# Side-chain requirements of a nanobody against a WYL domain protein

The starting design was a nanobody (VHH) of 119 residues with no well-defined position on its target, a WYL domain-containing protein from an uncultured Selenomonas species. All structures and binding effects described here were predicted by computation, and none was measured in the laboratory.

The target sequence, which may represent a single domain, was: MDKFCTIYMYSGACVTVKFAADTSLMDALVDWFGKSFRIKEEGDGKMLVTLKCNEEAMKYWALQYGDCIEIMEPERLRAAVREVVERMAKKYADCPASPVQSF

The starting nanobody was: QVKLQESGGGLVQPGESLTLSCAVSVRVSSFILFGWYRQAPGKQREMVASILRSGSTKYLDSVKGRFTVSRDNTKNTVKLQMNSLKPEDTAIYYCNAYENEDGIVDLYWGQGTQVTVSS

This is the structural model for those sequences.
């Protein structure tokens, strides 16, 4: 196992993560992960990136970049990110206090 | 050893054009991505343009419509055509290249070429 597959100083098992990223983020990828990742062309100025990293750390890392990054695999990580985004959307909603009159 | 060397910089007037070239010591087709970056004094380096092996391109919003990145596999070069230059485009321009081999990204940078657009 690669003993340098962590970010944010998280320790523990690493998993293979695949995500879509804009090519403009390439410098950031090198800064965060060094040179230990693979790239496959996705089209439209986007790339599919494959690397190994701590799963929990990747959740926070992906959220840091908002919609510039889309986790593809593993499905459990993609789902975990989705759940955070849904909770965030509720927190920032412009809904009036209960009861809601419209929407 | 992979080497990148920029050329074509210089001093020009606003509205003029320059073509930057990045000569590559190995086949251009070996790289999945080439990028052009610039850094002005006191500012952070920013990506100006990129081109994937497929030919797909991406540009910084402020240069869209004025700059064009391209590859010439026969001359083993990557070019940046810069039209309608503005004083704000003054910077050192760098090319870089990313090679992906068996899960490792190799990143190579050129030495830079100065572009100065008079004010």
């Amino acid at each position: 196992m690669d003993k340098f597959c962590t970010i944010y100083m998280y320790s523990g098992a690493c998993v293979t993560v695949k995500f879509a990223a804009d090519t403009s983020l390439m410098d950031a990828l090198v800064d965060w992960f060094g040179k230990s990742f693979r790239i496959k062309e996705e089209g439209d100025g986007k790339m599919l990136v494959t690397l190994k990293c701590n799963e929990e750390a990747m959740k926070y890392w992906a959220l840091q970049y908002g919609d510039c990054i889309e986790i593809m695999e593993p499905e459990r990580l993609r789902a975990a990110v989705r759940e955070v985004v849904e909770r965030m959307a509720k927190k920032y909603a412009d809904c009036p206090a209960s009861p809601v009159q419209s929407f | 050893q992979v080497k990148l060397q920029e050329s074509g910089g210089g001093l020009v007037q606003p509205g003029e054009s320059l073509t930057l070239s990045c000569a590559v010591s190995v086949r251009v087709s070996s790289f999945i991505l080439f990028g052009w970056y610039r850094q002005a004094p006191g500012k952070q380096r920013e990506m100006v343009a990129s081109i994937l092996r497929s030919g797909s391109t991406k540009y910084l919003d402020s240069v869209k419509g004025r700059f064009t990145v391209s590859r010439d596999n026969t001359k083993n070069t990557v070019k940046l055509q810069m039209n309608s230059l503005k004083p704000e485009d003054t910077a050192i321009y760098y090319c870089n290249a990313y090679e992906n081999e068996d899960g490792i990204v190799d990143l190579y940078w050129g030495q830079g070429t100065q572009v100065t657009v008079s004010s």

Residues are numbered sequentially along each chain, without an antibody numbering scheme. Every replacement was made in the binder, and each step was built on and compared with the best design so far.

## The CDR1 and CDR2 loops

Variant I32->V was predicted to behave as a compromised binder. The replacement shortened a hydrophobic CDR1 side chain by one carbon. Neither version settled on the target, so the decline could not be traced to a contact.

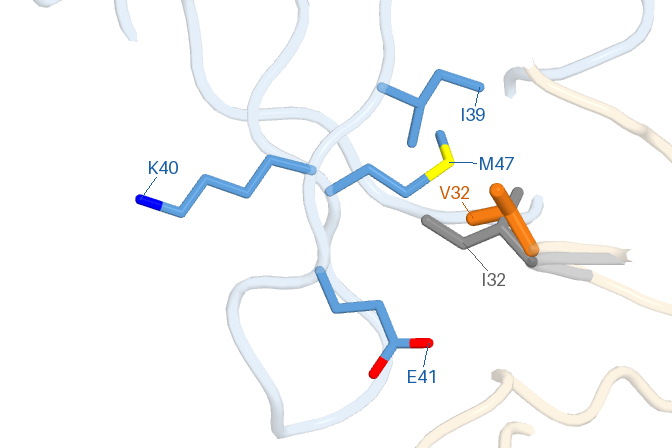
I32->V near target I39, K40, E41 and M47, with the old side chain in gray, the new one in orange and target residues in blue. Each close-up shows one of several predicted models, with close polar atoms joined by dashes; the text counts only contacts that most of the models share.

Swapping in R53->Y also gave a weaker binder in the model. A flexible, positively charged CDR2 residue became a neutral aromatic one, and the binder's placement remained uncertain.

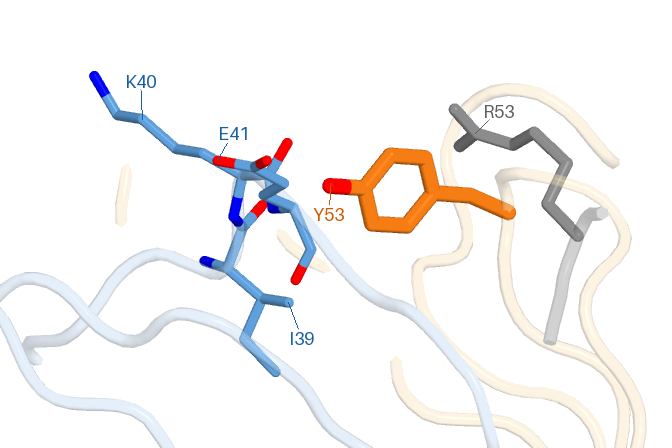
R53->Y beside target I39, K40 and E41.

According to the model, L33->A + S54->V probably lowered affinity. The pair removed hydrophobic bulk from CDR1 and a hydroxyl from CDR2. No reliable binding mode emerged, and the two effects could not be separated.

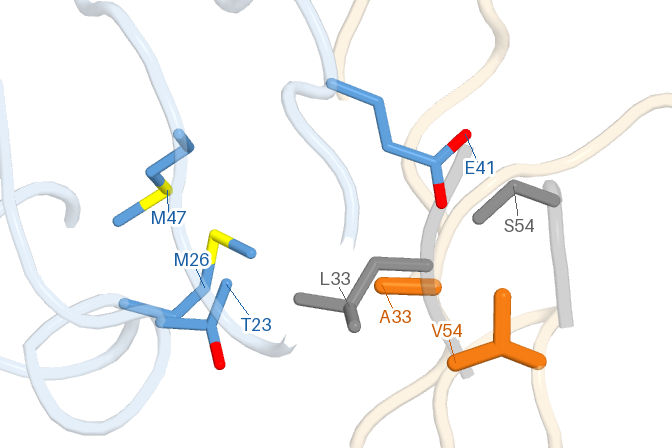
L33->A + S54->V with target T23, M26, E41 and M47.

The S54->F + I104->L variant was likewise predicted to bind more weakly than the best design so far. It put a large ring in place of the CDR2 serine and shifted the branching of a CDR3 side chain, again without a defined interface to explain the result.

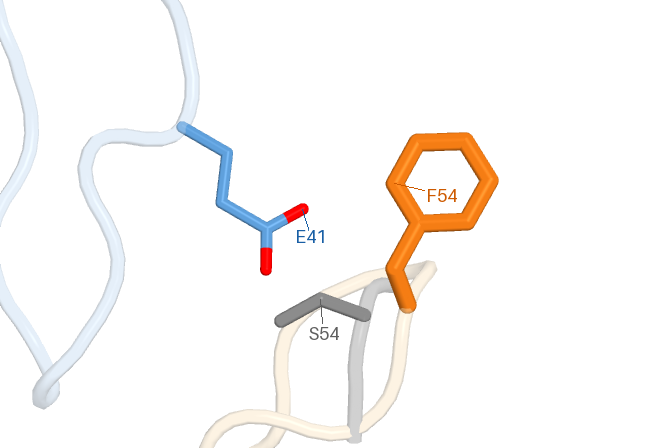
S54->F beside target E41.

K58->I made a worse binder, as computed. Trading this CDR2 lysine for a branched hydrocarbon left the nanobody unsettled, and the starting design remained the best so far.

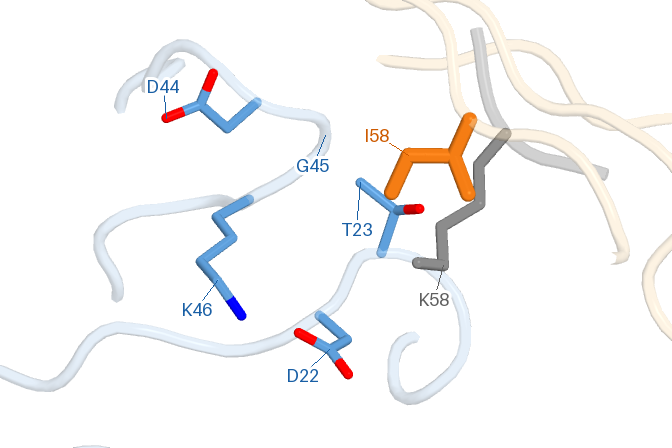
K58->I near target D22, T23, D44, G45 and K46.

With L33->M + L52->F in place, predicted binding stayed about level. This variant did adopt a defined position: binder M33 lay against target T23 and M26, and binder F52 against target T23, E41, K46 and M47. The contacts brought no clear advantage, however, and the pair was not kept.

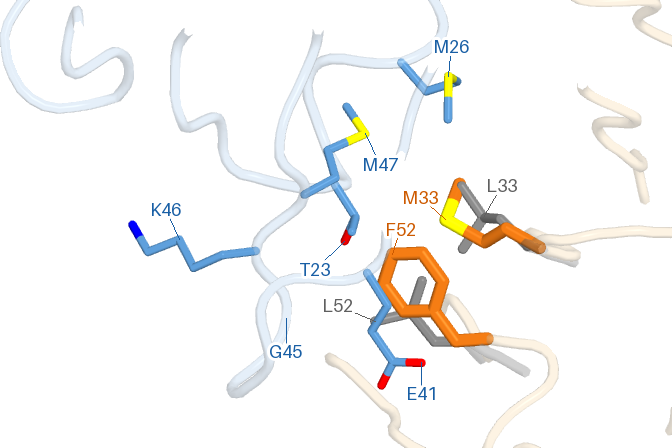
L33->M + L52->F among target T23, M26, E41, G45, K46 and M47.

## CDR2 and CDR3 on the target surface

Variant K58->N + V105->I behaved as an improved binder in the prediction, and both replacements were carried forward. Where its parent had been unplaced, this design hydrogen-bonded to target T23 through N58. In CDR3, I105 formed a main-chain hydrogen bond with target K35 and nestled against target K35, F37 and I39.

A short amide suits a threonine hydroxyl, and isoleucine offers more nonpolar surface than valine. Either change, or both, could have accounted for the gain.

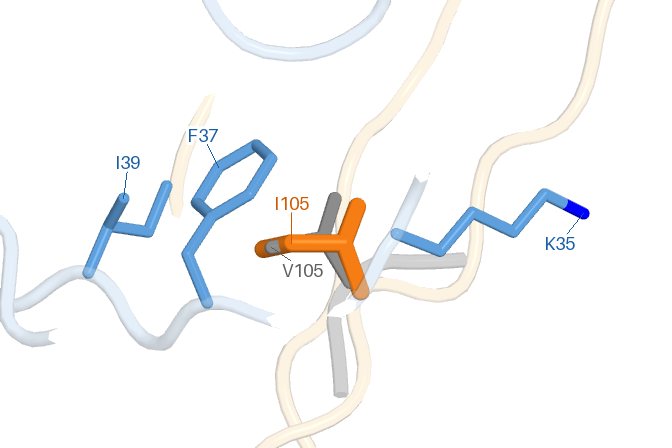
V105->I against target K35, F37 and I39.

When S50->A + S56->K was swapped in, the binder ended up far weaker in the model and lost its defined position. In CDR2, S50 had hydrogen-bonded to target T23, while S56 had only grazed target G45. Alanine cannot make that bond and lysine needs much more room than serine, so either replacement may have been responsible.

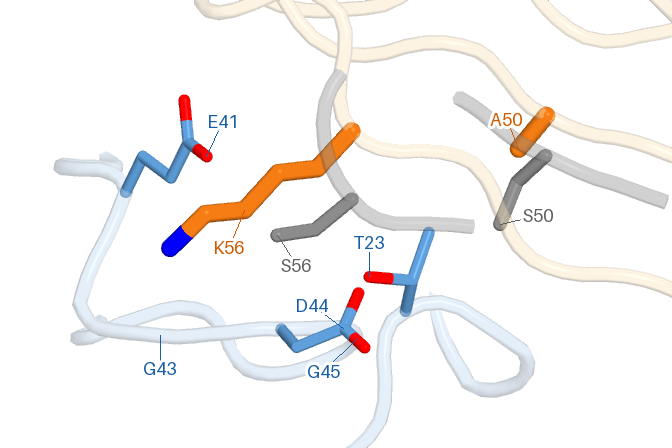
S50->A + S56->K with target T23, E41, G43, D44 and G45.

The model indicated that L52->Y probably lowered affinity sharply. Binder L52 had rested on target T23, E41 and G45, whereas the tyrosine variant could not be placed with confidence. Since phenylalanine had earlier been accommodated here, albeit in another background, the added hydroxyl was a plausible cause.

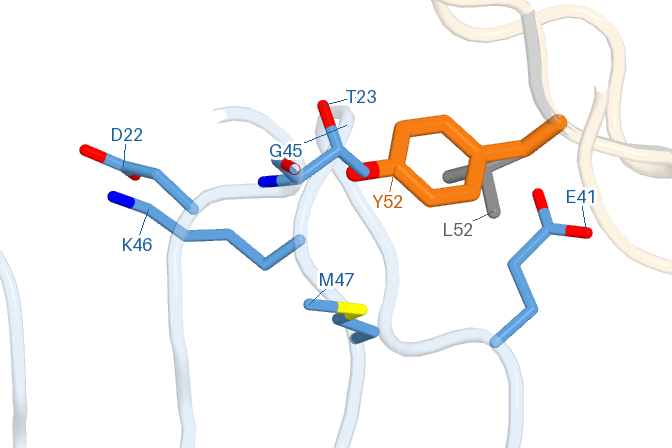
L52->Y, laid onto the earlier design's pose, with target D22, T23, E41, G45, K46 and M47.

The D102->Y variant was essentially no different from the best design so far in predicted binding, and it was not retained. Neither side chain made lasting contact with the target, which suggested that this CDR3 position was tolerant because it lay outside the interface.

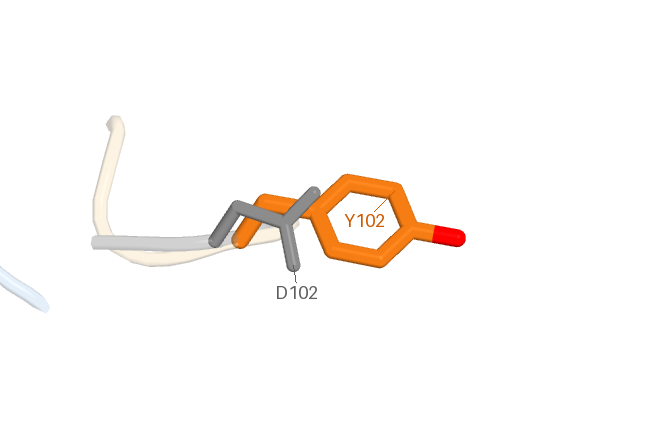
D102->Y, with no target residue close enough to be drawn.

L52->F made a far better binder, as computed, and was carried forward. Like leucine, the ring lay on target T23 and E41, but it reached target K46 and M47 in place of G45. Its neighbours adjusted as well. Binder L33 gained packing with target I39, while S56 and N58 gained hydrogen bonds to target E41 and D22, respectively. Binder I32 lost its contact with target E41, and binder S54 lost a backbone hydrogen bond to the same residue.

The ring probably filled this site better than leucine, covering methionine and the aliphatic stems of charged residues. Tyrosine differs only by its hydroxyl, which presumably lacked room or a polar partner. The earlier neutral result with F52 had included L33->M and lacked N58 and I105, so the benefit apparently depended on context.

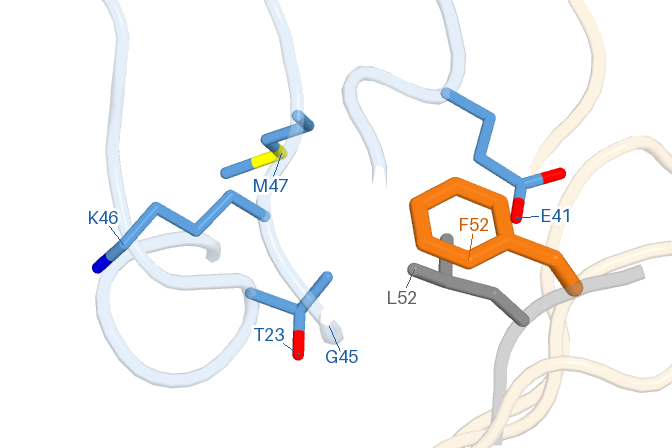
L52->F with target T23, E41, G45, K46 and M47.

## CDR3 and its neighbours

With D102->G + G103->D in place, predicted binding rose, and both replacements were kept. In effect, the aspartate moved one position along CDR3. Binder D102 had lacked a steady partner and G103 had only brushed target F37. Afterwards, G102 lightly touched target R38, and D103 formed a salt bridge with that arginine. The charge pair was a likely source of the gain, although the relocated glycine may also have helped the loop to turn.

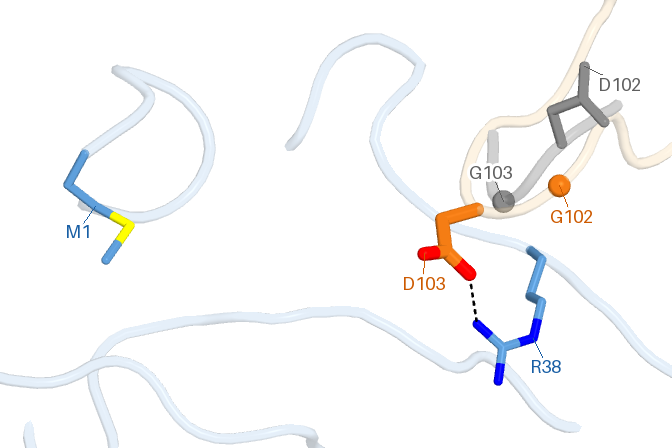
D102->G + G103->D with target M1 and R38.

Variant S56->G + N100->L was predicted to behave as a severely compromised binder, and its placement became uncertain. Binder S56 had hydrogen-bonded to target E41. In CDR3, N100 had lain against target R38 and hydrogen-bonded to the backbone of target I39. Both replacements removed a polar group, so this step alone could not apportion the loss.

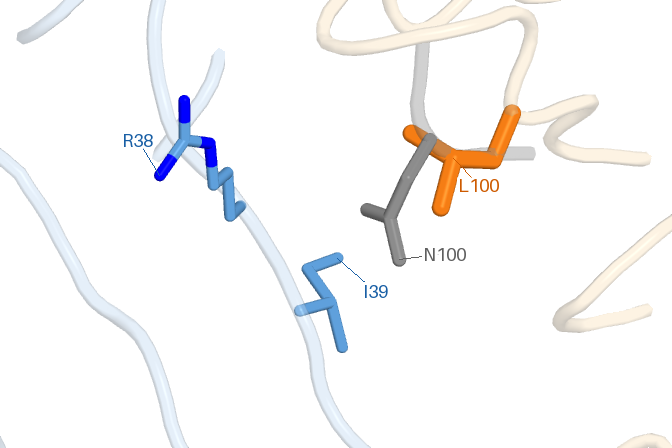
N100->L beside target R38 and I39.

Swapping in I105->K left a weaker binder in the model. Isoleucine had packed against target K35, F37 and I39, with main-chain hydrogen bonds to K35 and F37, whereas lysine kept only the packing with K35. Binder Y98 picked up contacts with target F37 and I39, and binder L107 moved from target K35 to M26, but these shifts did not compensate. A flexible, charged side chain probably fitted this hydrophobic patch poorly, particularly beside another lysine.

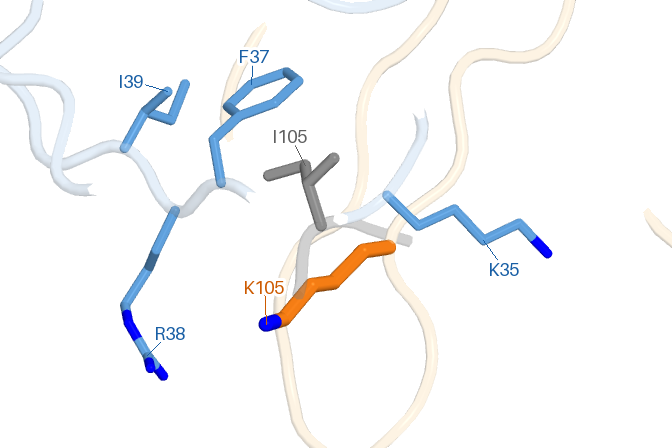
I105->K with target K35, F37, R38 and I39.

By the model's account, N100->L alone probably lowered affinity greatly. The binder again had no dependable position, so this replacement was sufficient for a large loss even with S56 intact. Leucine is close to asparagine in size but cannot hydrogen-bond through its side chain, which suggested that the link to the backbone of target I39 was important. The separate effect of S56->G remained unknown.

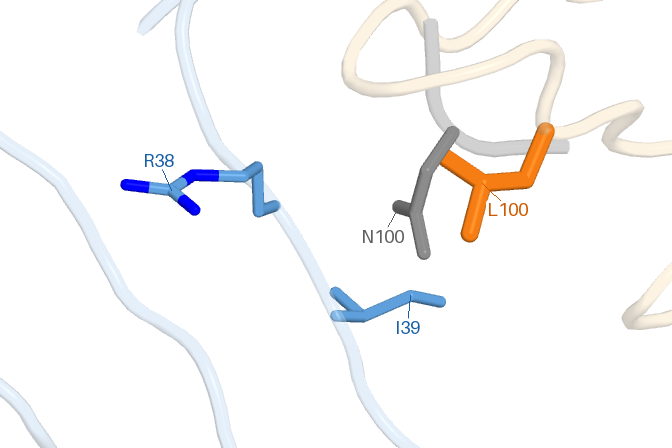
N100->L on its own, next to target R38 and I39.

The N58->E + Y98->E variant was predicted to bind far more weakly than the best design so far, with no settled arrangement on the target. Binder N58 had hydrogen-bonded to target D22, T23 and the backbone of G45, against which it also packed. Binder Y98, in CDR3, had rested on target M26. A glutamate at 58 might have been repelled by target D22, and one at 98 would have replaced aromatic packing with a charge, but neither was tested alone.

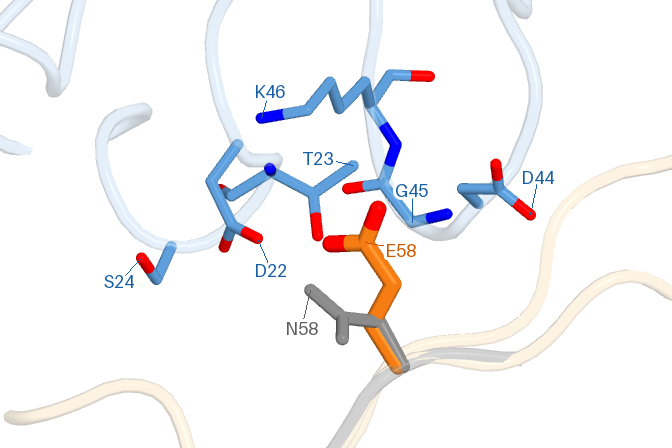
N58->E, laid onto the earlier design's pose, with target D22, T23, S24, D44, G45 and K46.

## The interface as a whole

The best design overall carried L52->F + K58->N + D102->G + G103->D + V105->I. It was predicted to bind far better than the starting nanobody, through a confidently modelled interface.

Its sequence was: QVKLQESGGGLVQPGESLTLSCAVSVRVSSFILFGWYRQAPGKQREMVASIFRSGSTNYLDSVKGRFTVSRDNTKNTVKLQMNSLKPEDTAIYYCNAYENEGDIIDLYWGQGTQVTVSS

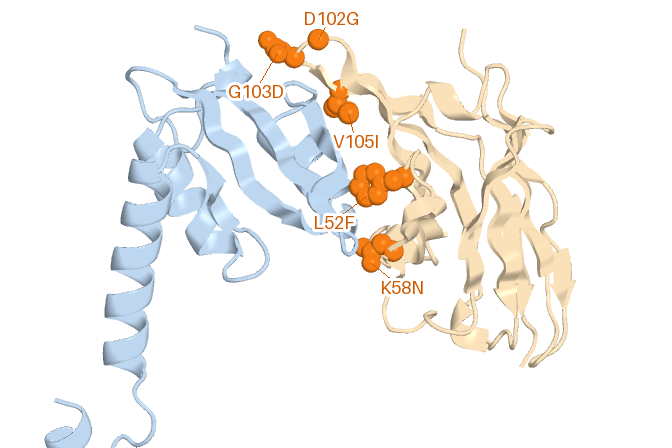
The final complex, with the target in pale blue, the binder in pale orange and the side chains that differ from the start as orange spheres.

Unchanged residues also contributed contacts. In CDR1, I32 and L33 both lay on target I39. In the framework, Y37 packed against target D27 and R45 formed a salt bridge with it, while the binder's M47 covered target T23, S24 and M26. The framework positions were never varied, so their importance was untested.

In CDR2, the predictions favored phenylalanine at 52, over target T23, E41, K46 and M47, surrounded by small polar residues: serines at 50, 54 and 56 for target T23 and E41, and asparagine at 58 for target D22, T23 and G45. In CDR3, they favored asparagine at 100 for the backbone of target I39, aspartate at 103 facing target R38, and hydrophobic isoleucine at 105 against target K35, F37 and I39. Position 102 appeared permissive.

The clearest choices to avoid were tyrosine at 52, leucine at 100 and lysine at 105. Valine at 32, tyrosine at 53 and isoleucine at 58 were disfavored in the starting background. Evidence from paired replacements also counselled caution over removing the CDR2 hydroxyls or placing acidic residues at 58 and 98.